Scientist: The target is a DUF1579 domain-containing protein from Kaistia, possibly a single domain of it: MRPQWPIMLCLFAGPALSATGDEQSFQNRFAGSWTGGGPVRRNAESPIIDADCAVTGDHAPNRMSISGSCRGAVVFTRDISADVTFNPATGRYTGTYVGARAGPATIVGKRNGNRVNFTMTWPKPVNGSTRARMSILNDGQGMLRIQVVSQPQANGPATTLSDLTFRKH

The starting design is a 73-residue minibinder: MNEYENLDFSEEEKEFAYAALAELVKKFPDIESLFKFLEEMLDESDDPKEKRILKYMMYELLNHPEWFEKYFQ

Here is the predicted structure of the unmutated complex.
């Protein structure tokens, strides 16, 4: 990959902005303490339970993460985490999400504005499939939202397994 | 030590169990569906404290079904 270093430094203002700079600005948004929650369900046949969650976020060059826990129905506590790395050469985020009891899921995605859209793969089935869609939205104004949607059949129903909204504190 | 036959639950554990049951009964159509859900949660849990509370909740549902029947959806 040929770097655009001289263009960014000398002659052009426009598209010479580095993807690293814009991407790093997005990744920096994750730092801090976050609390929130939202509806979760184990599968399409299970009832919706309201989760209360707290996570700590962090960042590094080409990396962002959150880690913490959720509590539902008074007594159920589960770990939640996302840890992703950005590859400037491909424009992709890759990493791991923990939020279902099926174990750590692999996530791969791309950012569009304030949102990264992922394909998710669990080591064992959740809601009848090892695959799901996930999104992480961070508006840079103290709102973070994580959604997981399962659609086991391409032309079948989609089920939102979790929809968590957090505020920065 | 094998404490699964000892039903010596603390008052705090009982309070958590009943608070959880109060929320959960509203989400299920009947005792059988809630009990099945609690069994699945028990099988999935790696937390000994959570397991104790789940066992107590299941025990109370079986021994006092009449206390809960009117709250199901």

Where do they meet?

Colleague: The binder's first three helices cover a hydrophobic patch formed by the target's A73, V74, V75 and F76, with P47 and I49 nearby and the positively charged R42, R78 and R101 alongside. All structures and effects on binding here are computed, not measured.

Scientist: The first trial makes A19M and K27A in the binder. A19 touches target V74, while K27 rests against P47 and hydrogen-bonds to the backbone of I48. What happens?

Colleague: The pair ranks lower than the start. M19 still touches V74 and A27 still touches P47, but the I48 bond disappears, as does one from binder E50 to the T77 backbone. Those losses may explain it.

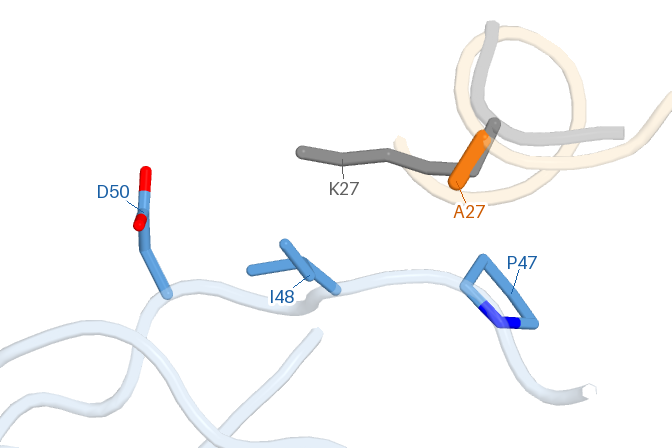
K27A near target P47, I48 and D50, with the old side chain gray, the new one orange and target residues blue. The close-ups each come from a single predicted structure, whose polar contacts are dashed; a bond that most other predictions lack is treated as absent in the text.

Scientist: What about F28D with L38V? F28 lies against target P47, and L38 grazes F76.

Colleague: That is a poorer predicted binder, and the model cannot place it reliably. Trading an aromatic ring for a charge beside proline could be costly, as could shortening L38.

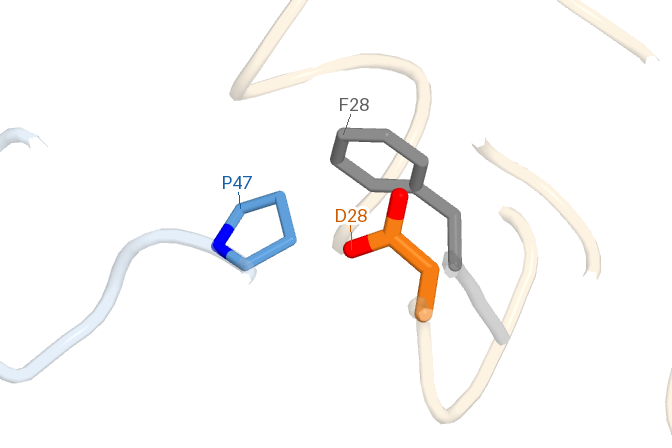
F28D beside target P47.

Scientist: And M41F with E50Q? M41 touches target F76. So does E50, which also bonds to the T77 backbone and forms a salt bridge with R78.

Colleague: The combination is predicted to be deleterious. F41 reaches R42, F76 and R78, but Q50 replaces the glutamate's contacts with a hydrogen bond to the V75 backbone. Removing an acid near arginines may hurt, even though binder E44 picks up R78.

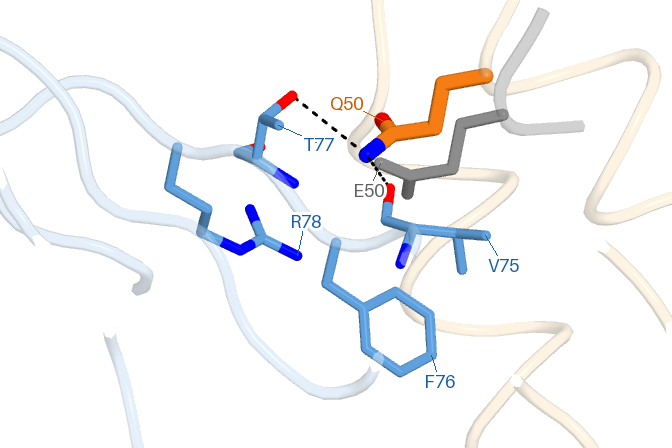
E50Q with target V75, F76, T77 and R78.

Scientist: E23I replaces a glutamate lying against target V74. How does it fare?

Colleague: It ranks higher and becomes the working design. I23 contacts A73 instead, and a hydrocarbon side chain probably suits this nonpolar loop better than a carboxylate.

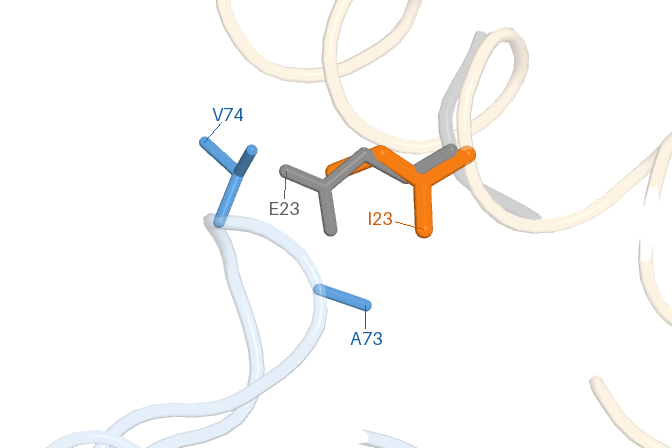
E23I beside target A73 and V74.

Scientist: On that background come M41E and L54I. M41 now touches target R42 and F76, and L54 touches F76.

Colleague: This is a better predicted binder, so both carry forward. E41 forms salt bridges with R42 and R78 while still touching F76. I54 keeps its F76 contact and binder L38 gains one, though binder D46 loses a bridge to R101. Charge pairing is a plausible cause, but this trial cannot apportion credit.

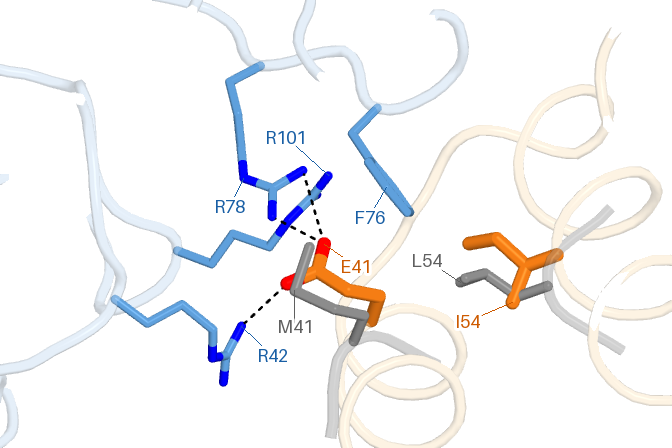
M41E and L54I with target R42, F76, R78 and R101.

Scientist: What does E41K do to the position bridging those arginines?

Colleague: The design ranks lower. K41 still touches F76 but puts positive charge near R42 and R78. As a lone substitution, it supports a preference for an acid here.

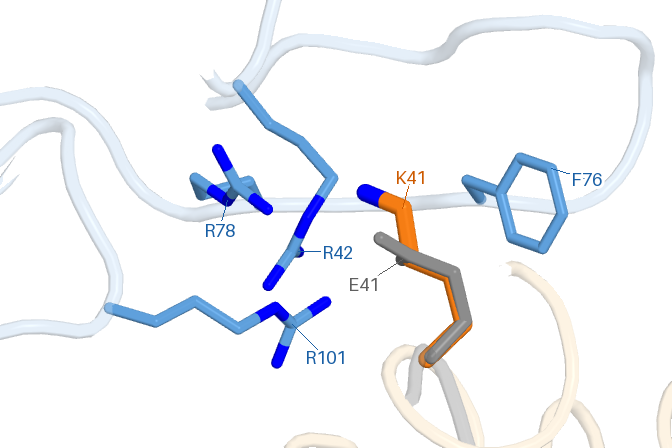
E41K among target R42, F76, R78 and R101.

Scientist: And E44H? E44 pairs with target R42 and lies against R101, to which its backbone also hydrogen-bonds.

Colleague: Histidine is predicted to be deleterious. It stays against R101 but loses the hydrogen bond and the salt bridge, presumably missing the negative charge.

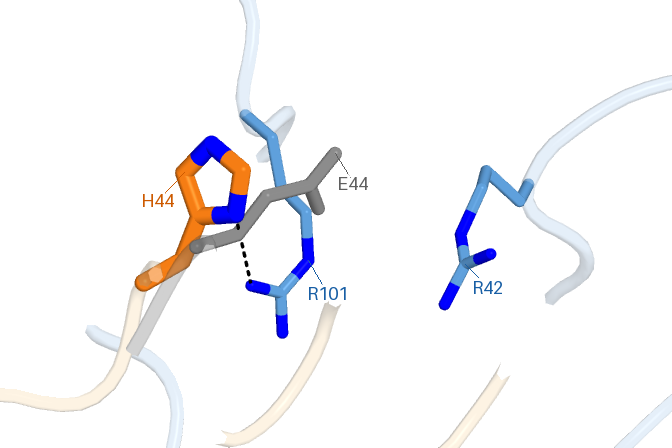
E44H with target R42 and R101.

Scientist: Suppose F16L accompanies I23Y. F16 only brushes target V74 and V75, and I23 contacts A73.

Colleague: Together they are predicted to be neutral, and neither is kept. L16 remains marginal. Y23 retains A73, reaches I49 and hydrogen-bonds to the backbone of target D50, yet the extra contacts bring no evident gain.

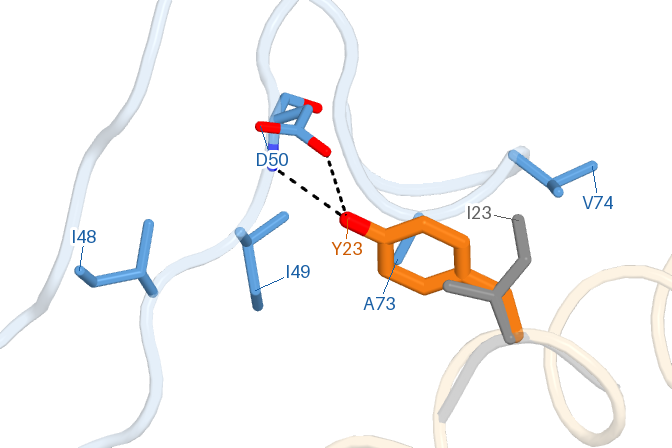
I23Y with target I48, I49, D50, A73 and V74.

Scientist: What of S45K with M57L? S45 lightly touches target R101, and M57 skims V75 and F76.

Colleague: That pair ranks far lower. K45 bonds to the T77 backbone but brings positive charge close to R78, while L57 has no consistent target contact. Repulsion may contribute, along with the loss of methionine's reach.

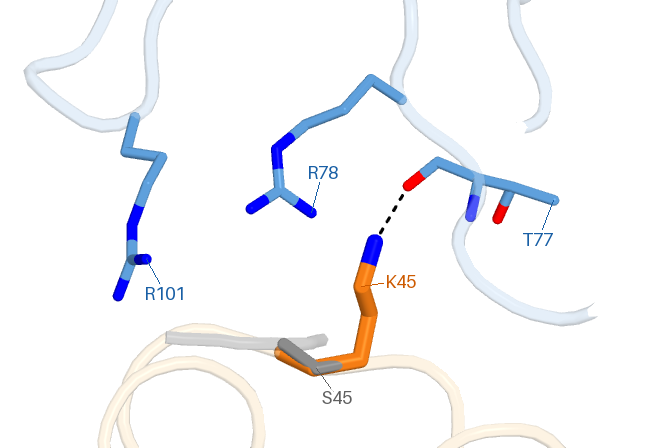
S45K near target T77, R78 and R101.

Scientist: Take F37V and I53E. F37 lies against target R42, I49 and F76, and I53 against V75.

Colleague: They make a poorer predicted binder. V37 only grazes R42, and E53 sets a charge against nonpolar V75. New contacts elsewhere, including binder D47 with target T77, apparently cannot make up for the poorer hydrophobic fit.

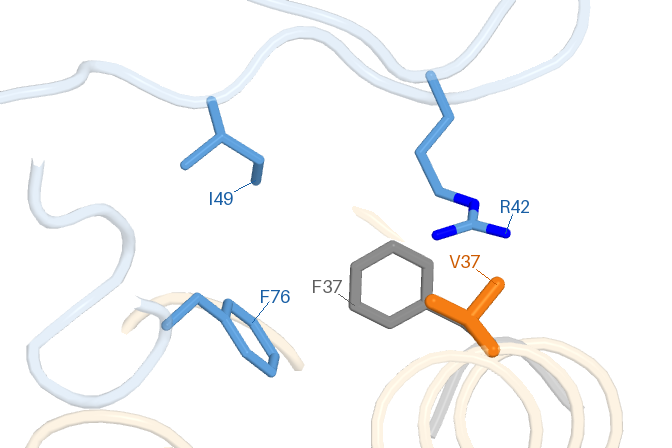
F37V with target R42, I49 and F76.

Scientist: How about F37Y at that same position, together with A20E? A20 touches target V75.

Colleague: The pair is predicted to be strongly deleterious, with no trustworthy bound arrangement. A larger, charged residue may not fit against V75, or tyrosine's hydroxyl may be hard to accommodate.

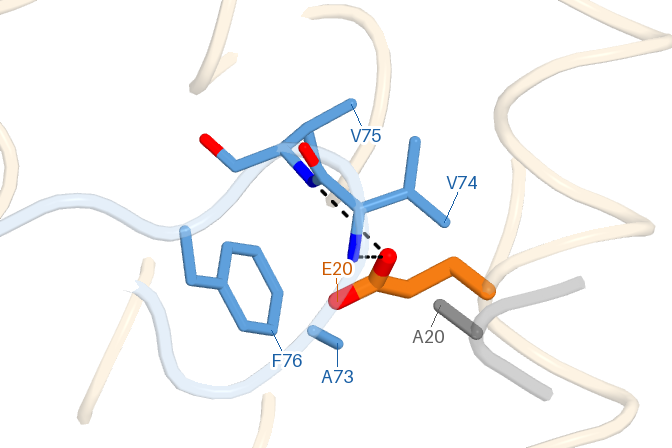
A20E beside target A73, V74, V75 and F76.

Scientist: S33 has no persistent contact with the target. What does S33L do?

Colleague: It ranks about level and is not adopted. Leucine also stays clear of the target, which probably explains the indifference.

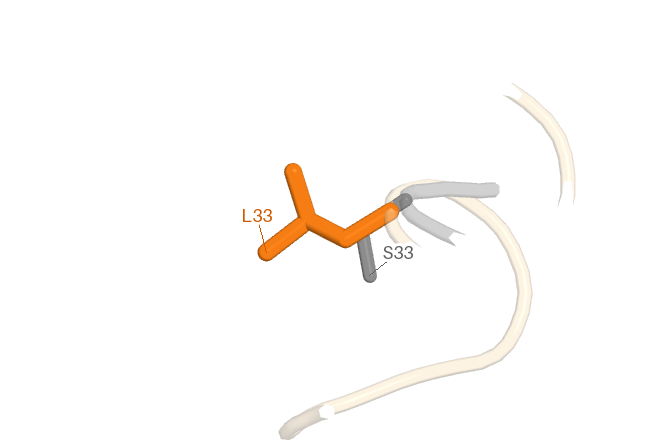
S33L, with no target residue close enough to draw.

Scientist: And L24I with E50F? L24 touches target A73 and F76. E50 touches F76, bonds to the T77 backbone and, in the working design, pairs with R101.

Colleague: This ranks lower. I24 loses A73, and F50 lies against V75 and F76 without the polar interactions. As with E50Q, losing the acid may matter, but both trials include another substitution.

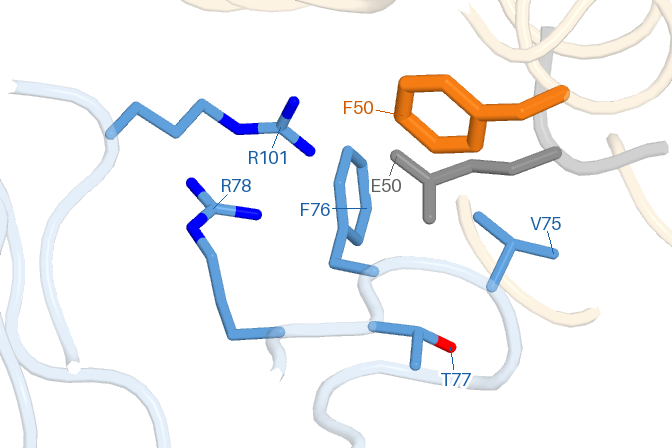
E50F with target V75, F76, T77, R78 and R101.

Scientist: Y71Q changes a fourth-helix residue with no lasting target contact. What follows?

Colleague: It is predicted to be neutral, so Y71 stays. Glutamine likewise remains outside the interface.

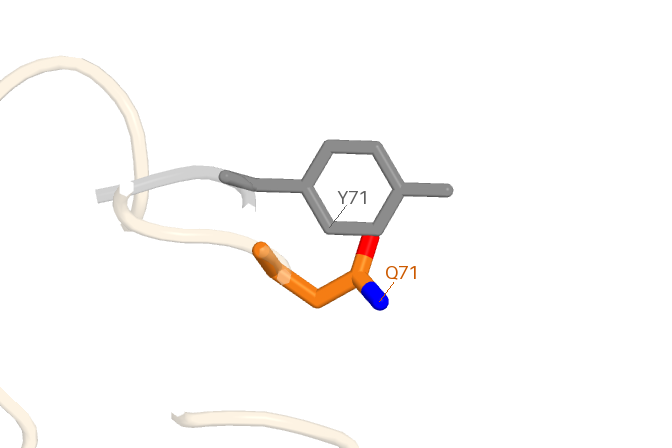
Y71Q, with no target residue near enough to show.

Scientist: Consider F16L with E44D. F16 brushes target V74 and V75, while E44 has its R42 salt bridge and its contact and backbone bond with R101.

Colleague: The pair is predicted to be beneficial, and both enter the working design. L16 again only brushes the valines. D44 keeps the R42 bridge and the R101 contact but loses the backbone bond. Unlike histidine, it preserves the charge, though the contacts do not explain the gain and neither substitution is isolated.

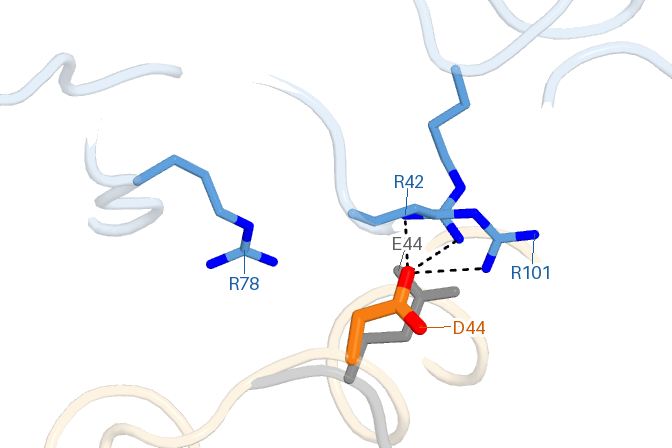
E44D with target R42, R78 and R101.

Scientist: What about A19Q, where alanine touches target V74?

Colleague: The ranking hardly moves, and alanine is retained. Q19 keeps the contact, suggesting there is room for a longer side chain but little reward.

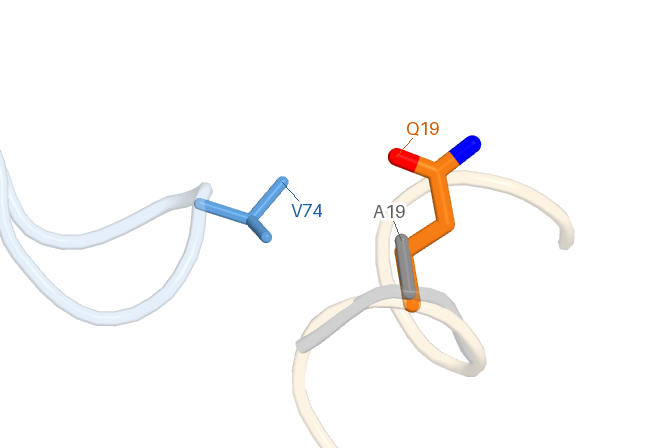
A19Q beside target V74.

Scientist: And A19G at that V74 contact, with L38K? L38 now lies against target F76.

Colleague: That is a much poorer predicted binder, and its placement is uncertain. Glycine removes the side chain and can loosen a helix, while lysine brings charge to a hydrophobic contact near the arginines. Either could be responsible.

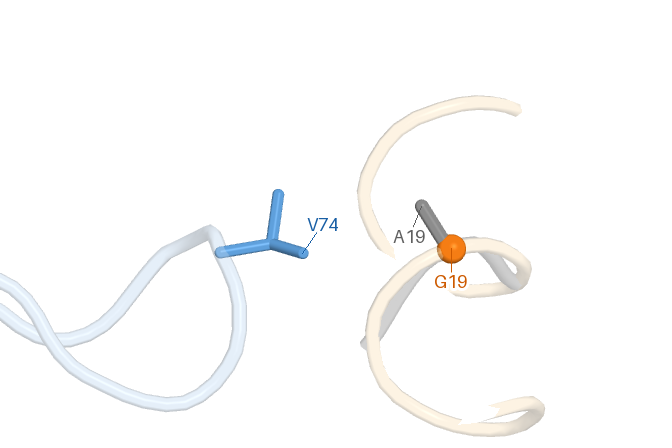
A19G beside target V74.

Scientist: Which design comes out best overall?

Colleague: The one carrying F16L, E23I, M41E, E44D and L54I. It ranks far higher than the start, with a confidently predicted interface: MNEYENLDFSEEEKELAYAALAILVKKFPDIESLFKFLEEELDDSDDPKEKRIIKYMMYELLNHPEWFEKYFQ

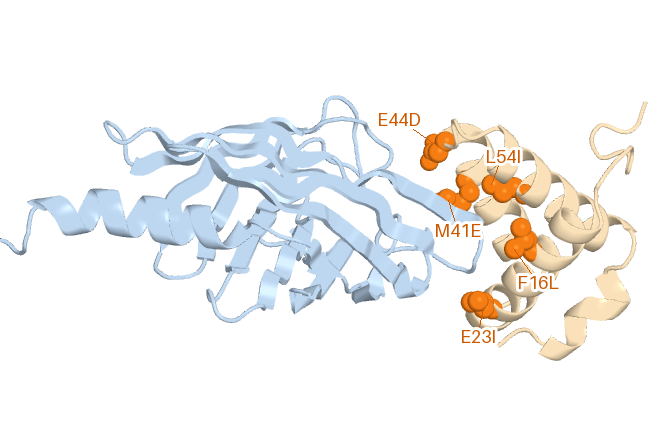
The final complex, with the target pale blue, the binder pale orange and side chains that differ from the start as orange spheres.

Scientist: So what does this target want from a binder?

Colleague: The predictions favor a hydrophobic center bordered by acids. Binder L24, F37, L38 and I54 surround target F76, while A20 and I53 meet V75, A19 meets V74, and K27 and F28 cover P47. Position 23, beside A73, does better with isoleucine than glutamate. Binder E40, E41 and D44 pair with target R42, E41 and E50 pair with R78, and E50 also bonds to the T77 backbone.

The clearest things to avoid are a positive charge at binder position 41 and losing the acid at 44. Paired substitutions suggest, less firmly, keeping the acid at 50 and phenylalanine at 37, and avoiding lysine at 45 or charges at 20, 28, 38 and 53.